The target is a Rap1a immunity protein domain-containing protein from Sphingomonas.

Target sequence: MGAVVLTGGALLDDCRAKGSRRERCEAYVHGVIDATTTLAQSAGGNLLCIPTSATMDQIVGSVAGFIASAPAERHMTASSLSIYALQRAYPCPE

Starting nanobody, numbered sequentially along the chain: QVQLVESGGGLVQVGGSLRLSCVVSGSVSNILFMGWYRQAPGKRREMVADILIDGLTFYAGSVKGRFTISRDNAKKTSYLQMNNVKPEDTGVYYCRLVAVVQYWGQGTQVTVSS

Computed backbone of the complex, before any changes:
């Protein structure tokens, strides 16, 4: 059996919670950023350009805010919604 | 190598219509979304419309109701239908494709004249 894929709705619930559930949201988003950065660099490019001054609260806020604004799409994978939200919030220059 | 080639730009009168096309050449797998962005003189490049692999679309507020993004997966093409164009729609329009990395086209000029 393959890995259970987290939905955007489930991620949003974690991001709105307190304590360990919030920490799980933060770790998930951090993992998405790390994995996409690694894959993009291995392909000779960039996908996300997050400034070093950005806080995790700001980054999560971008992801959670986007998922909240798109309720019909909360069934999609948390990773796809996170990537799209982060691309909108932190695009790389041309 | 992957290339995005825009076409359909040009001069259009206020209130008119124009259809932009973006053809993807080369092999690219695992496309997440495609989009259209524009850059007006003296301004930053801004999102106009995005279309995700499942067909979900997003639009900038300034173009919602006037522009429509669509995709033909068999032809590896995205389209931007621009209706009721306004002078503020003038700019260079860029096709964008996001997979593992992002790809941009060279841009096509759209000029709205009164």
């Amino acid at each position: 059996m393959g890995a259970v894929v987290l939905t955007g709705g489930a991620l949003l619930d974690d991001c709105r919670a307190k304590g360990s559930r919030r920490e799980r949201c933060e770790a998930y988003v951090h993992g998405v950023i790390d994995a996409t950065t690694t894959l993009a660099q291995s392909a000779g490019g960039n996908l996300l350009c997050i400034p070093t001054s950005a806080t995790m609260d700001q980054i999560v806020g971008s992801v959670a805010g986007f998922i909240a604004s798109a309720p019909a799409e909360r069934h999609m994978t948390a990773s796809s919604l996170s990537i799209y939200a982060l691309q909108r919030a932190y695009p790389c220059p041309e | 190598q992957v290339q995005l080639v825009e076409s359909g730009g040009g001069l259009v009168q206020v209130g008119g219509s124009l259809r932009l096309s973006c053809v993807v050449s080369g092999s690219v797998s695992n496309i997440l979304f495609m989009g259209w962005y524009r850059q007006a003189p003296g301004k930053r490049r801004e999102m106009v419309a995005d279309i995700l692999i499942d067909g979900l679309t997003f639009y900038a507020g300034s173009v919602k109701g006037r522009f429509t993004i669509s995709r033909d997966n068999a032809k590896k093409t995205s389209y931007l239908q621009m209706n009721n164009v306004k002078p503020e729609d003038t700019g260079v329009y860029y096709c964008r494709l996001v997979a593992v990395v992002q790809y941009w086209g060279q841009g096509t000029q759209v000029t709205v004249s009164s």

All structures and binding effects described here are inferred by computation, not observed in experiments.

## Mutant 1: F33G

The replacement F33G, in the binder's CDR1, is predicted to be neutral. Glycine gives up the ring's packing against target Y84 and Q87, but new contacts elsewhere, including binder V98 against target Q87, may compensate. The starting design remains the baseline, the best design so far.

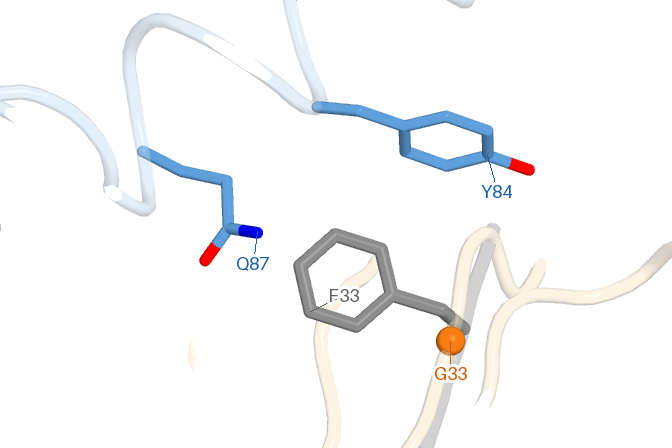
F33G beside target Y84 and Q87, with the old side chain gray, the new one orange and target residues blue. In every panel, a dashed line is a polar contact in that particular model; the text follows the consensus of the predictions, so the two can differ.

## Mutant 2: F33W and V101I

With F33W in CDR1 and V101I in CDR3, the nanobody is predicted to bind better. Tryptophan keeps target Y84 and Q87 and also reaches I83, while isoleucine, like valine, lies against target A40 and G45. The broader ring is a plausible cause, though neither replacement is tested alone. Both enter the baseline.

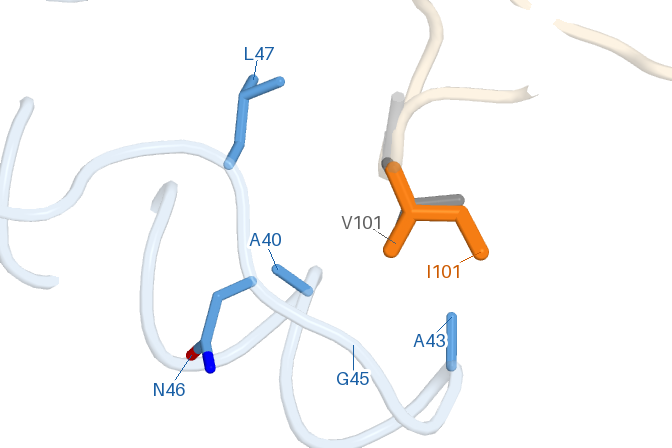
V101I with target A40, G45 and their neighbors.

## Mutant 3: D50N and V100M

Pairing D50N in CDR2 with V100M in CDR3 is computed to be unfavorable. In the baseline, D50 hydrogen-bonds to target Y84 and V100 rests on target L39. The mutant cannot be placed reliably on the target, and either replacement could be responsible.

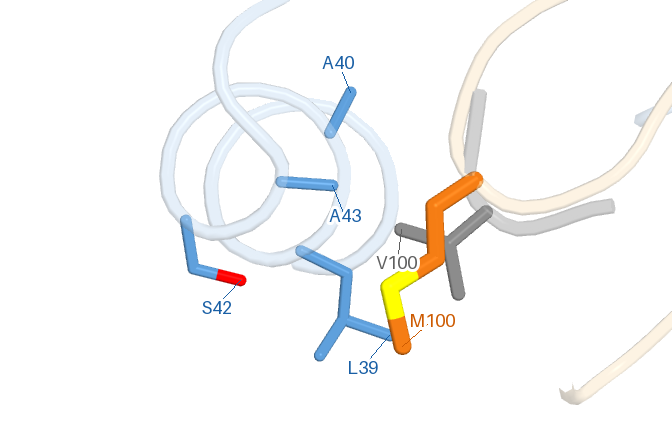
V100M near target L39, A40, S42 and A43.

## Mutant 4: I101L

I101L leaves predicted binding essentially unchanged. Leucine retains target A40 and G45 and adds A43, apparently to little effect, so isoleucine stays.

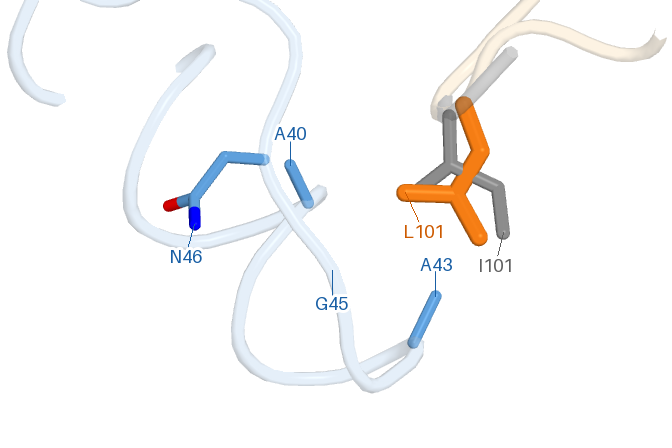
I101L beside target A40, A43, G45 and N46.

## Mutant 5: D50G and I101V

D50G together with the reversion I101V is predicted to be strongly deleterious. No dependable binding geometry emerges. Since valine already serves at 101 in the starting design, suspicion falls on glycine, which has no side chain to accept a hydrogen bond from target Y84.

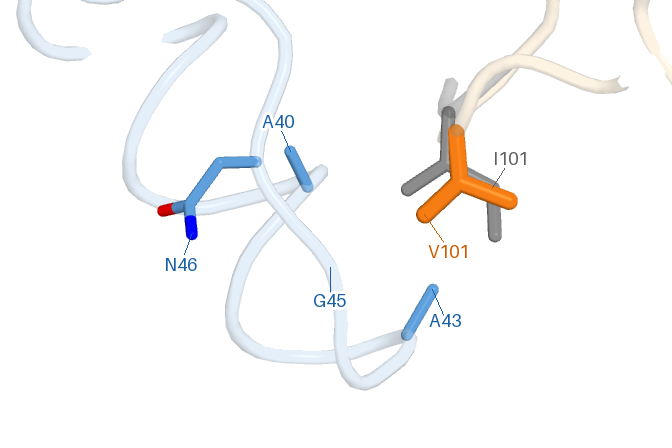
I101V near target A40, A43, G45 and N46.

## Mutant 6: I101K

The I101K mutant is predicted to bind about as well as the baseline, which stands. Lysine loses target A40 but still meets G45. Tolerance of a charge suggests that this position is partly exposed to solvent.

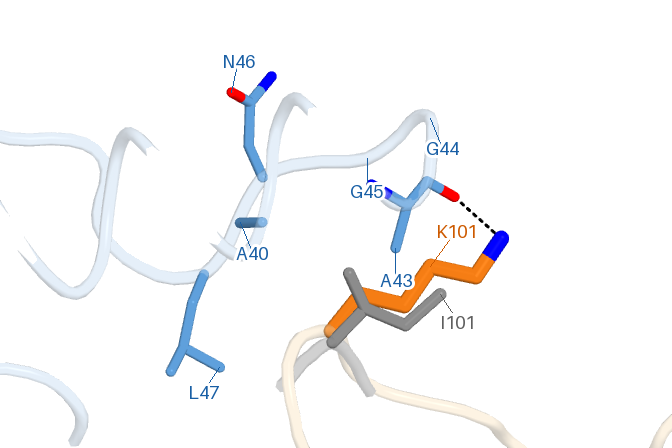
I101K with target A40 and the stretch from A43 to L47.

## Mutant 7: L56V

L56V, in CDR2, is predicted to be beneficial and is carried forward. Leucine touches only target E73, whereas valine also meets M76, and binder R45 gains a salt bridge to target E94. The shorter side chain may let the nanobody settle differently against the surface.

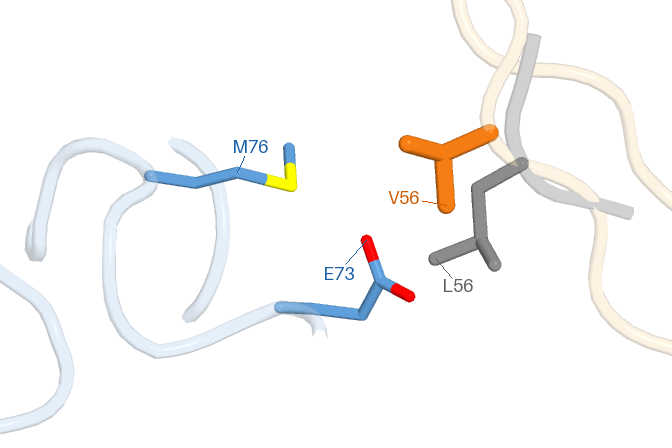
L56V beside target E73 and M76.

## Mutant 8: F58Y

With F58Y in CDR2, the nanobody is predicted to bind worse. The ring stays against target F66 and Y84 but loses E73. The added hydroxyl may fit poorly in this largely aromatic patch, and phenylalanine is retained.

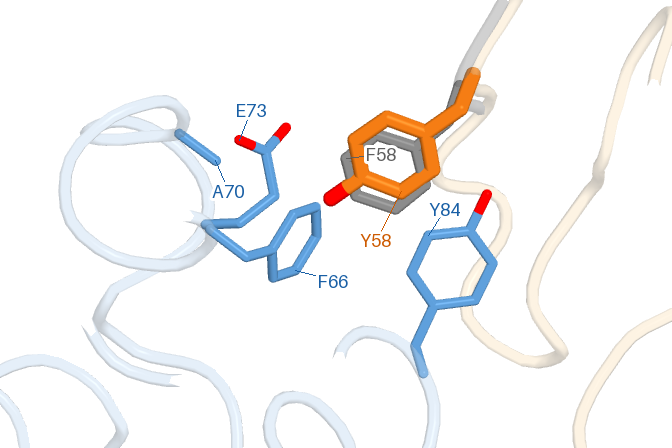
F58Y among target F66, A70, E73 and Y84.

## Mutant 9: V56S and R96N

V56S in CDR2 and R96N in CDR3 are jointly computed to be favorable, and both join the baseline. Serine trades contact with target M76 for a hydrogen bond to E73, whose carboxylate is a natural partner for a hydroxyl. Asparagine forfeits arginine's hydrogen bond to target Q87 and makes no lasting contact. The new bond may explain the gain, but the two effects cannot be separated.

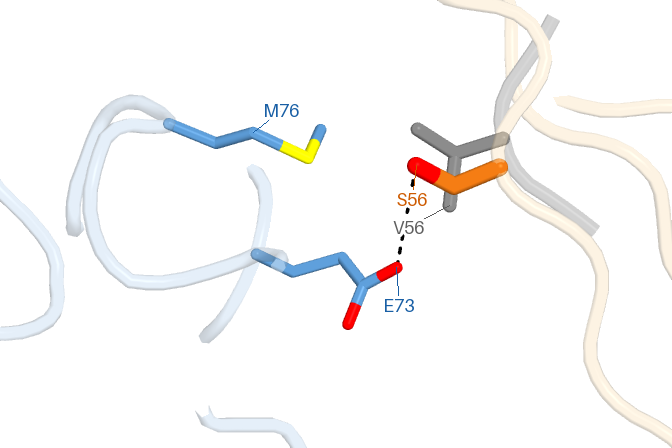
V56S with target E73 and M76.

## Mutant 10: L32F and D50P

The mutant carrying L32F in CDR1 and D50P in CDR2 is predicted to bind far worse. Baseline L32 leans on target I83, but the mutant yields no trustworthy complex for comparison. Proline cannot reproduce aspartate's hydrogen bond to target Y84 and may strain the backbone; the bulkier F32 could also contribute.

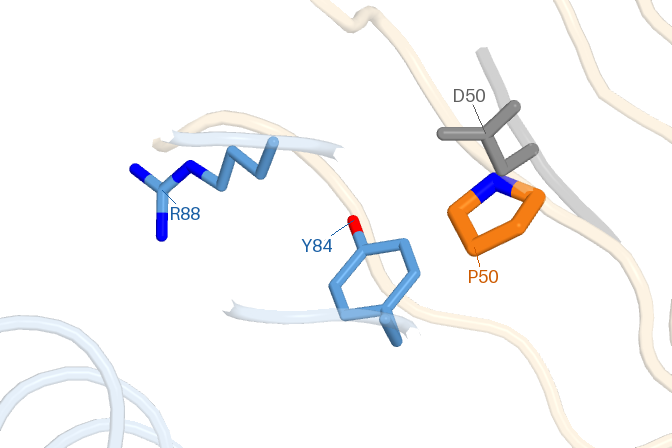
D50P near target Y84 and R88.

## Mutant 11: V98M

In CDR3, V98M is predicted to be deleterious. Methionine keeps target L47 and extends to Q87, yet binder L32 and Q102 lose their packing, and S56 its hydrogen bond. The longer side chain may gain its contact by displacing others.

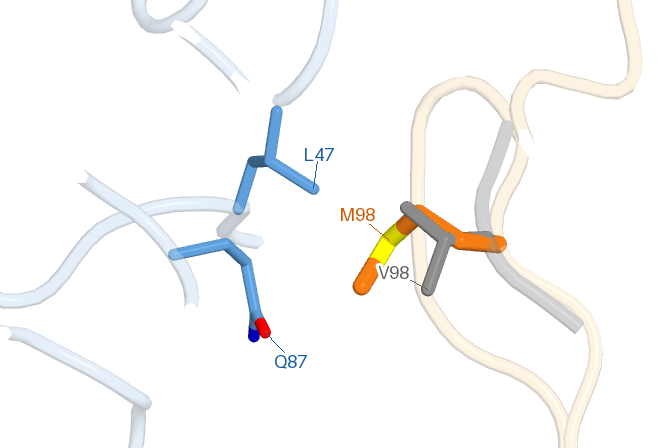
V98M beside target L47 and Q87.

## Mutant 12: V100A

V100A, also in CDR3, is computed to be favorable and becomes part of the baseline. Alanine still rests on target L39, while binder S56 loses its hydrogen bond to target E73 and binder F58 parts from target A70. These contacts do not explain the improvement.

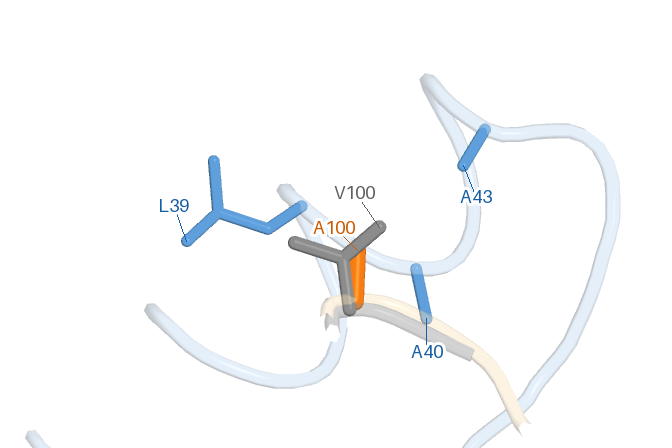
V100A with target L39, A40 and A43.

## Mutant 13: A99M

The neighboring replacement A99M is computed to be unfavorable. Both alanine and methionine only graze target L47, so the added bulk finds no partner. Binder L32 also loses target I83, but the cause of the decline is unclear.

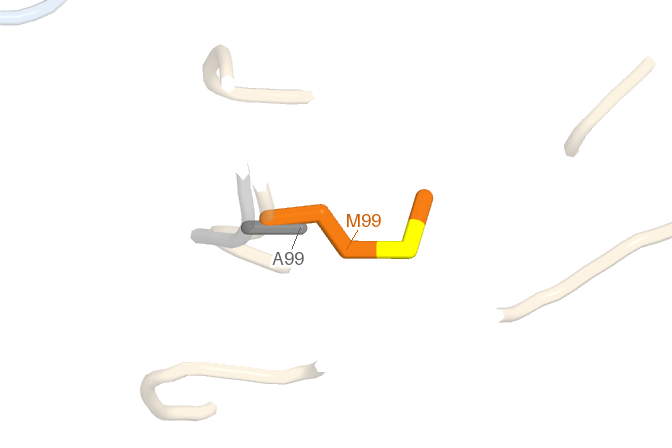
A99M, with no target residue near enough to be drawn.

## Mutant 14: D54T

D54T, in CDR2, is predicted to be beneficial and is adopted. Threonine preserves the packing against target M76, and binder S56 recovers its hydrogen bond to target E73. D54 lies near that glutamate in the starting design, so removing its negative charge may relieve repulsion.

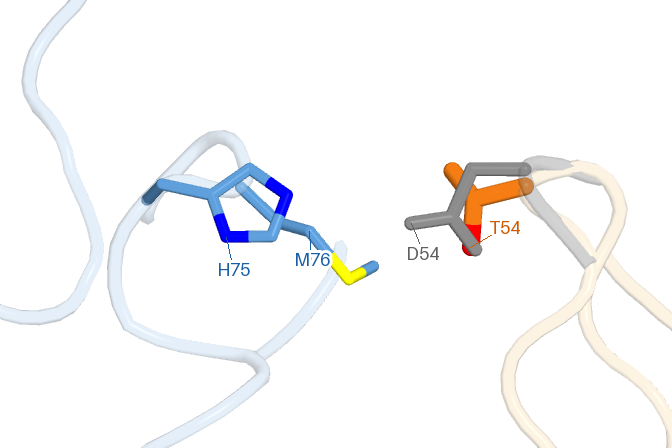
D54T beside target H75 and M76.

## Mutant 15: S56M and I101W

Combining S56M with I101W is computed to be highly unfavorable. Methionine touches target E73 without serine's hydrogen bond, and tryptophan exchanges target A40 for N46 while keeping G45. Lost polarity at 56 or excess bulk at either site could account for this.

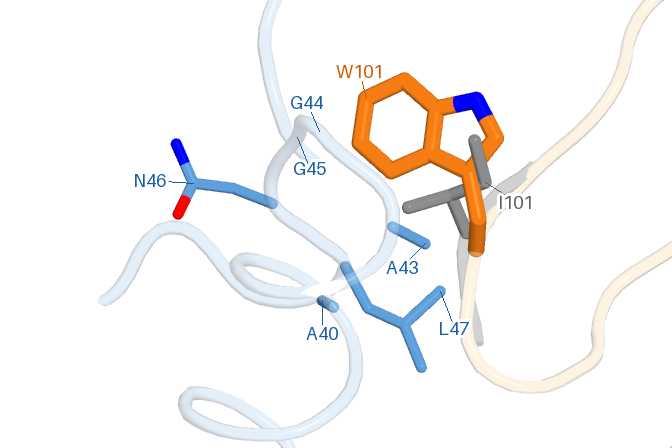
I101W with target A40, G45, N46 and their neighbors.

## Mutant 16: W33G and S56V

With W33G and S56V, the nanobody is predicted to bind much worse. Its placement becomes uncertain, and it lacks both the ring spanning target I83, Y84 and Q87 and the hydroxyl directed at E73. Glycine at 33 is tolerated in the starting design, so the damage may depend on the combination or on the changed baseline.

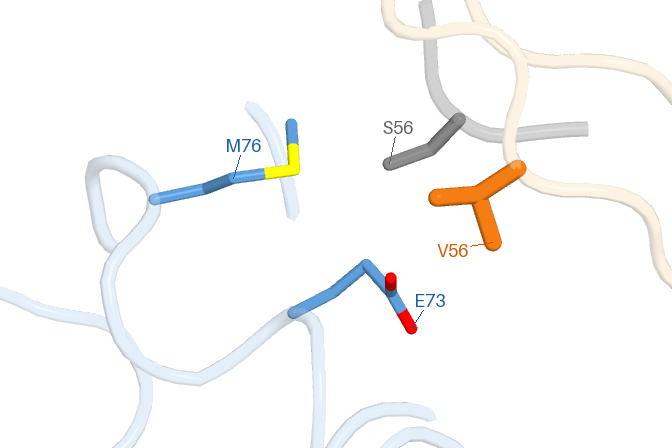
S56V near target E73 and M76.

## Mutant 17: W33Y and D50V

The pair W33Y and D50V is predicted to be severely deleterious. Both new residues touch target Y84, but tyrosine loses I83 and Q87, and valine offers no hydrogen bond. Packing against Y84 alone seems insufficient, though each replacement's share is unknown.

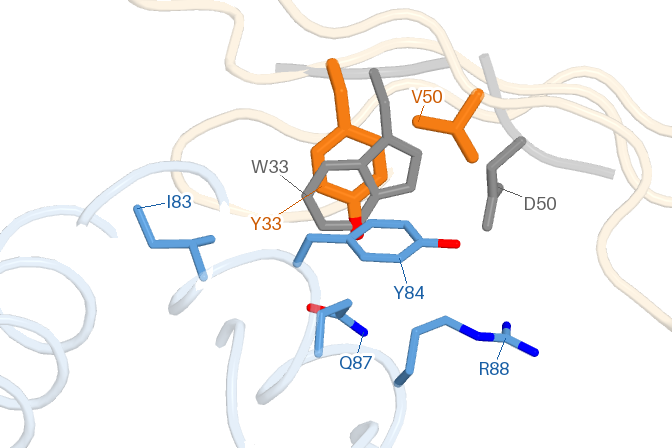
W33Y and D50V with target I83, Y84, Q87 and R88.

## Mutant 18: A100P

A100P is predicted to be neutral, and alanine remains. Proline adds target A40 and A43 to the existing contact with L39, while binder L32, R45 and T54 lose packing elsewhere. Gains and losses may cancel.

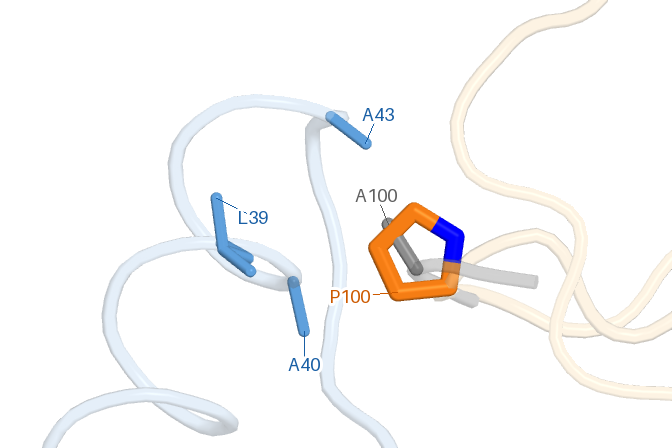
A100P beside target L39, A40 and A43.

## The resulting design

The best design carries F33W, D54T, L56S, R96N, V100A and V101I. It is predicted to bind far better than the starting nanobody, through a confidently modelled interface.

Final sequence: QVQLVESGGGLVQVGGSLRLSCVVSGSVSNILWMGWYRQAPGKRREMVADILITGSTFYAGSVKGRFTISRDNAKKTSYLQMNNVKPEDTGVYYCNLVAAIQYWGQGTQVTVSS

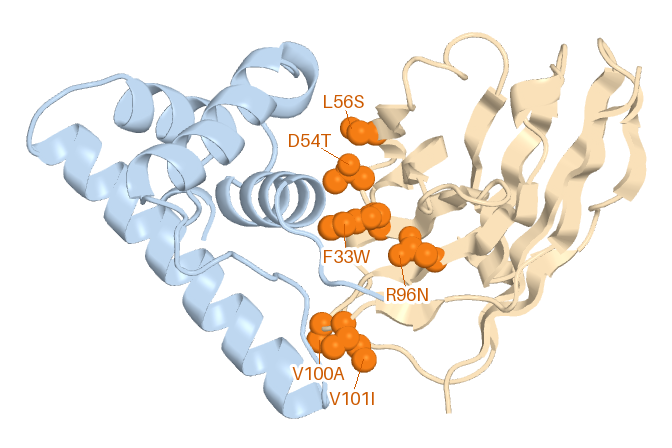
The final complex, with the target pale blue, the binder pale orange and side chains that differ from the start as orange spheres.

## What the target asks of a binder

The predictions favor a binder built around target Y84, on a helix. Binder W33, L52 and F58 supply aromatic and aliphatic packing against it, and D50 supplies a hydrogen bond. Every mutant lacking D50 is predicted to bind worse, although each also carries a second replacement.

Near target E73 and M76, the predictions prefer small, uncharged hydroxyl side chains, with threonine at binder position 54 and serine at 56. In CDR3, modest nonpolar residues suffice: V98 meets target L47, A100 meets L39, and I101 meets A40 and G45. Position 101 also accepts leucine or lysine.

The computed outcomes argue against replacing D50, keeping an acid at 54, adding a hydroxyl to F58, or lengthening 98 or 99 to methionine. An extra local contact need not improve predicted binding, particularly when others are lost across the interface.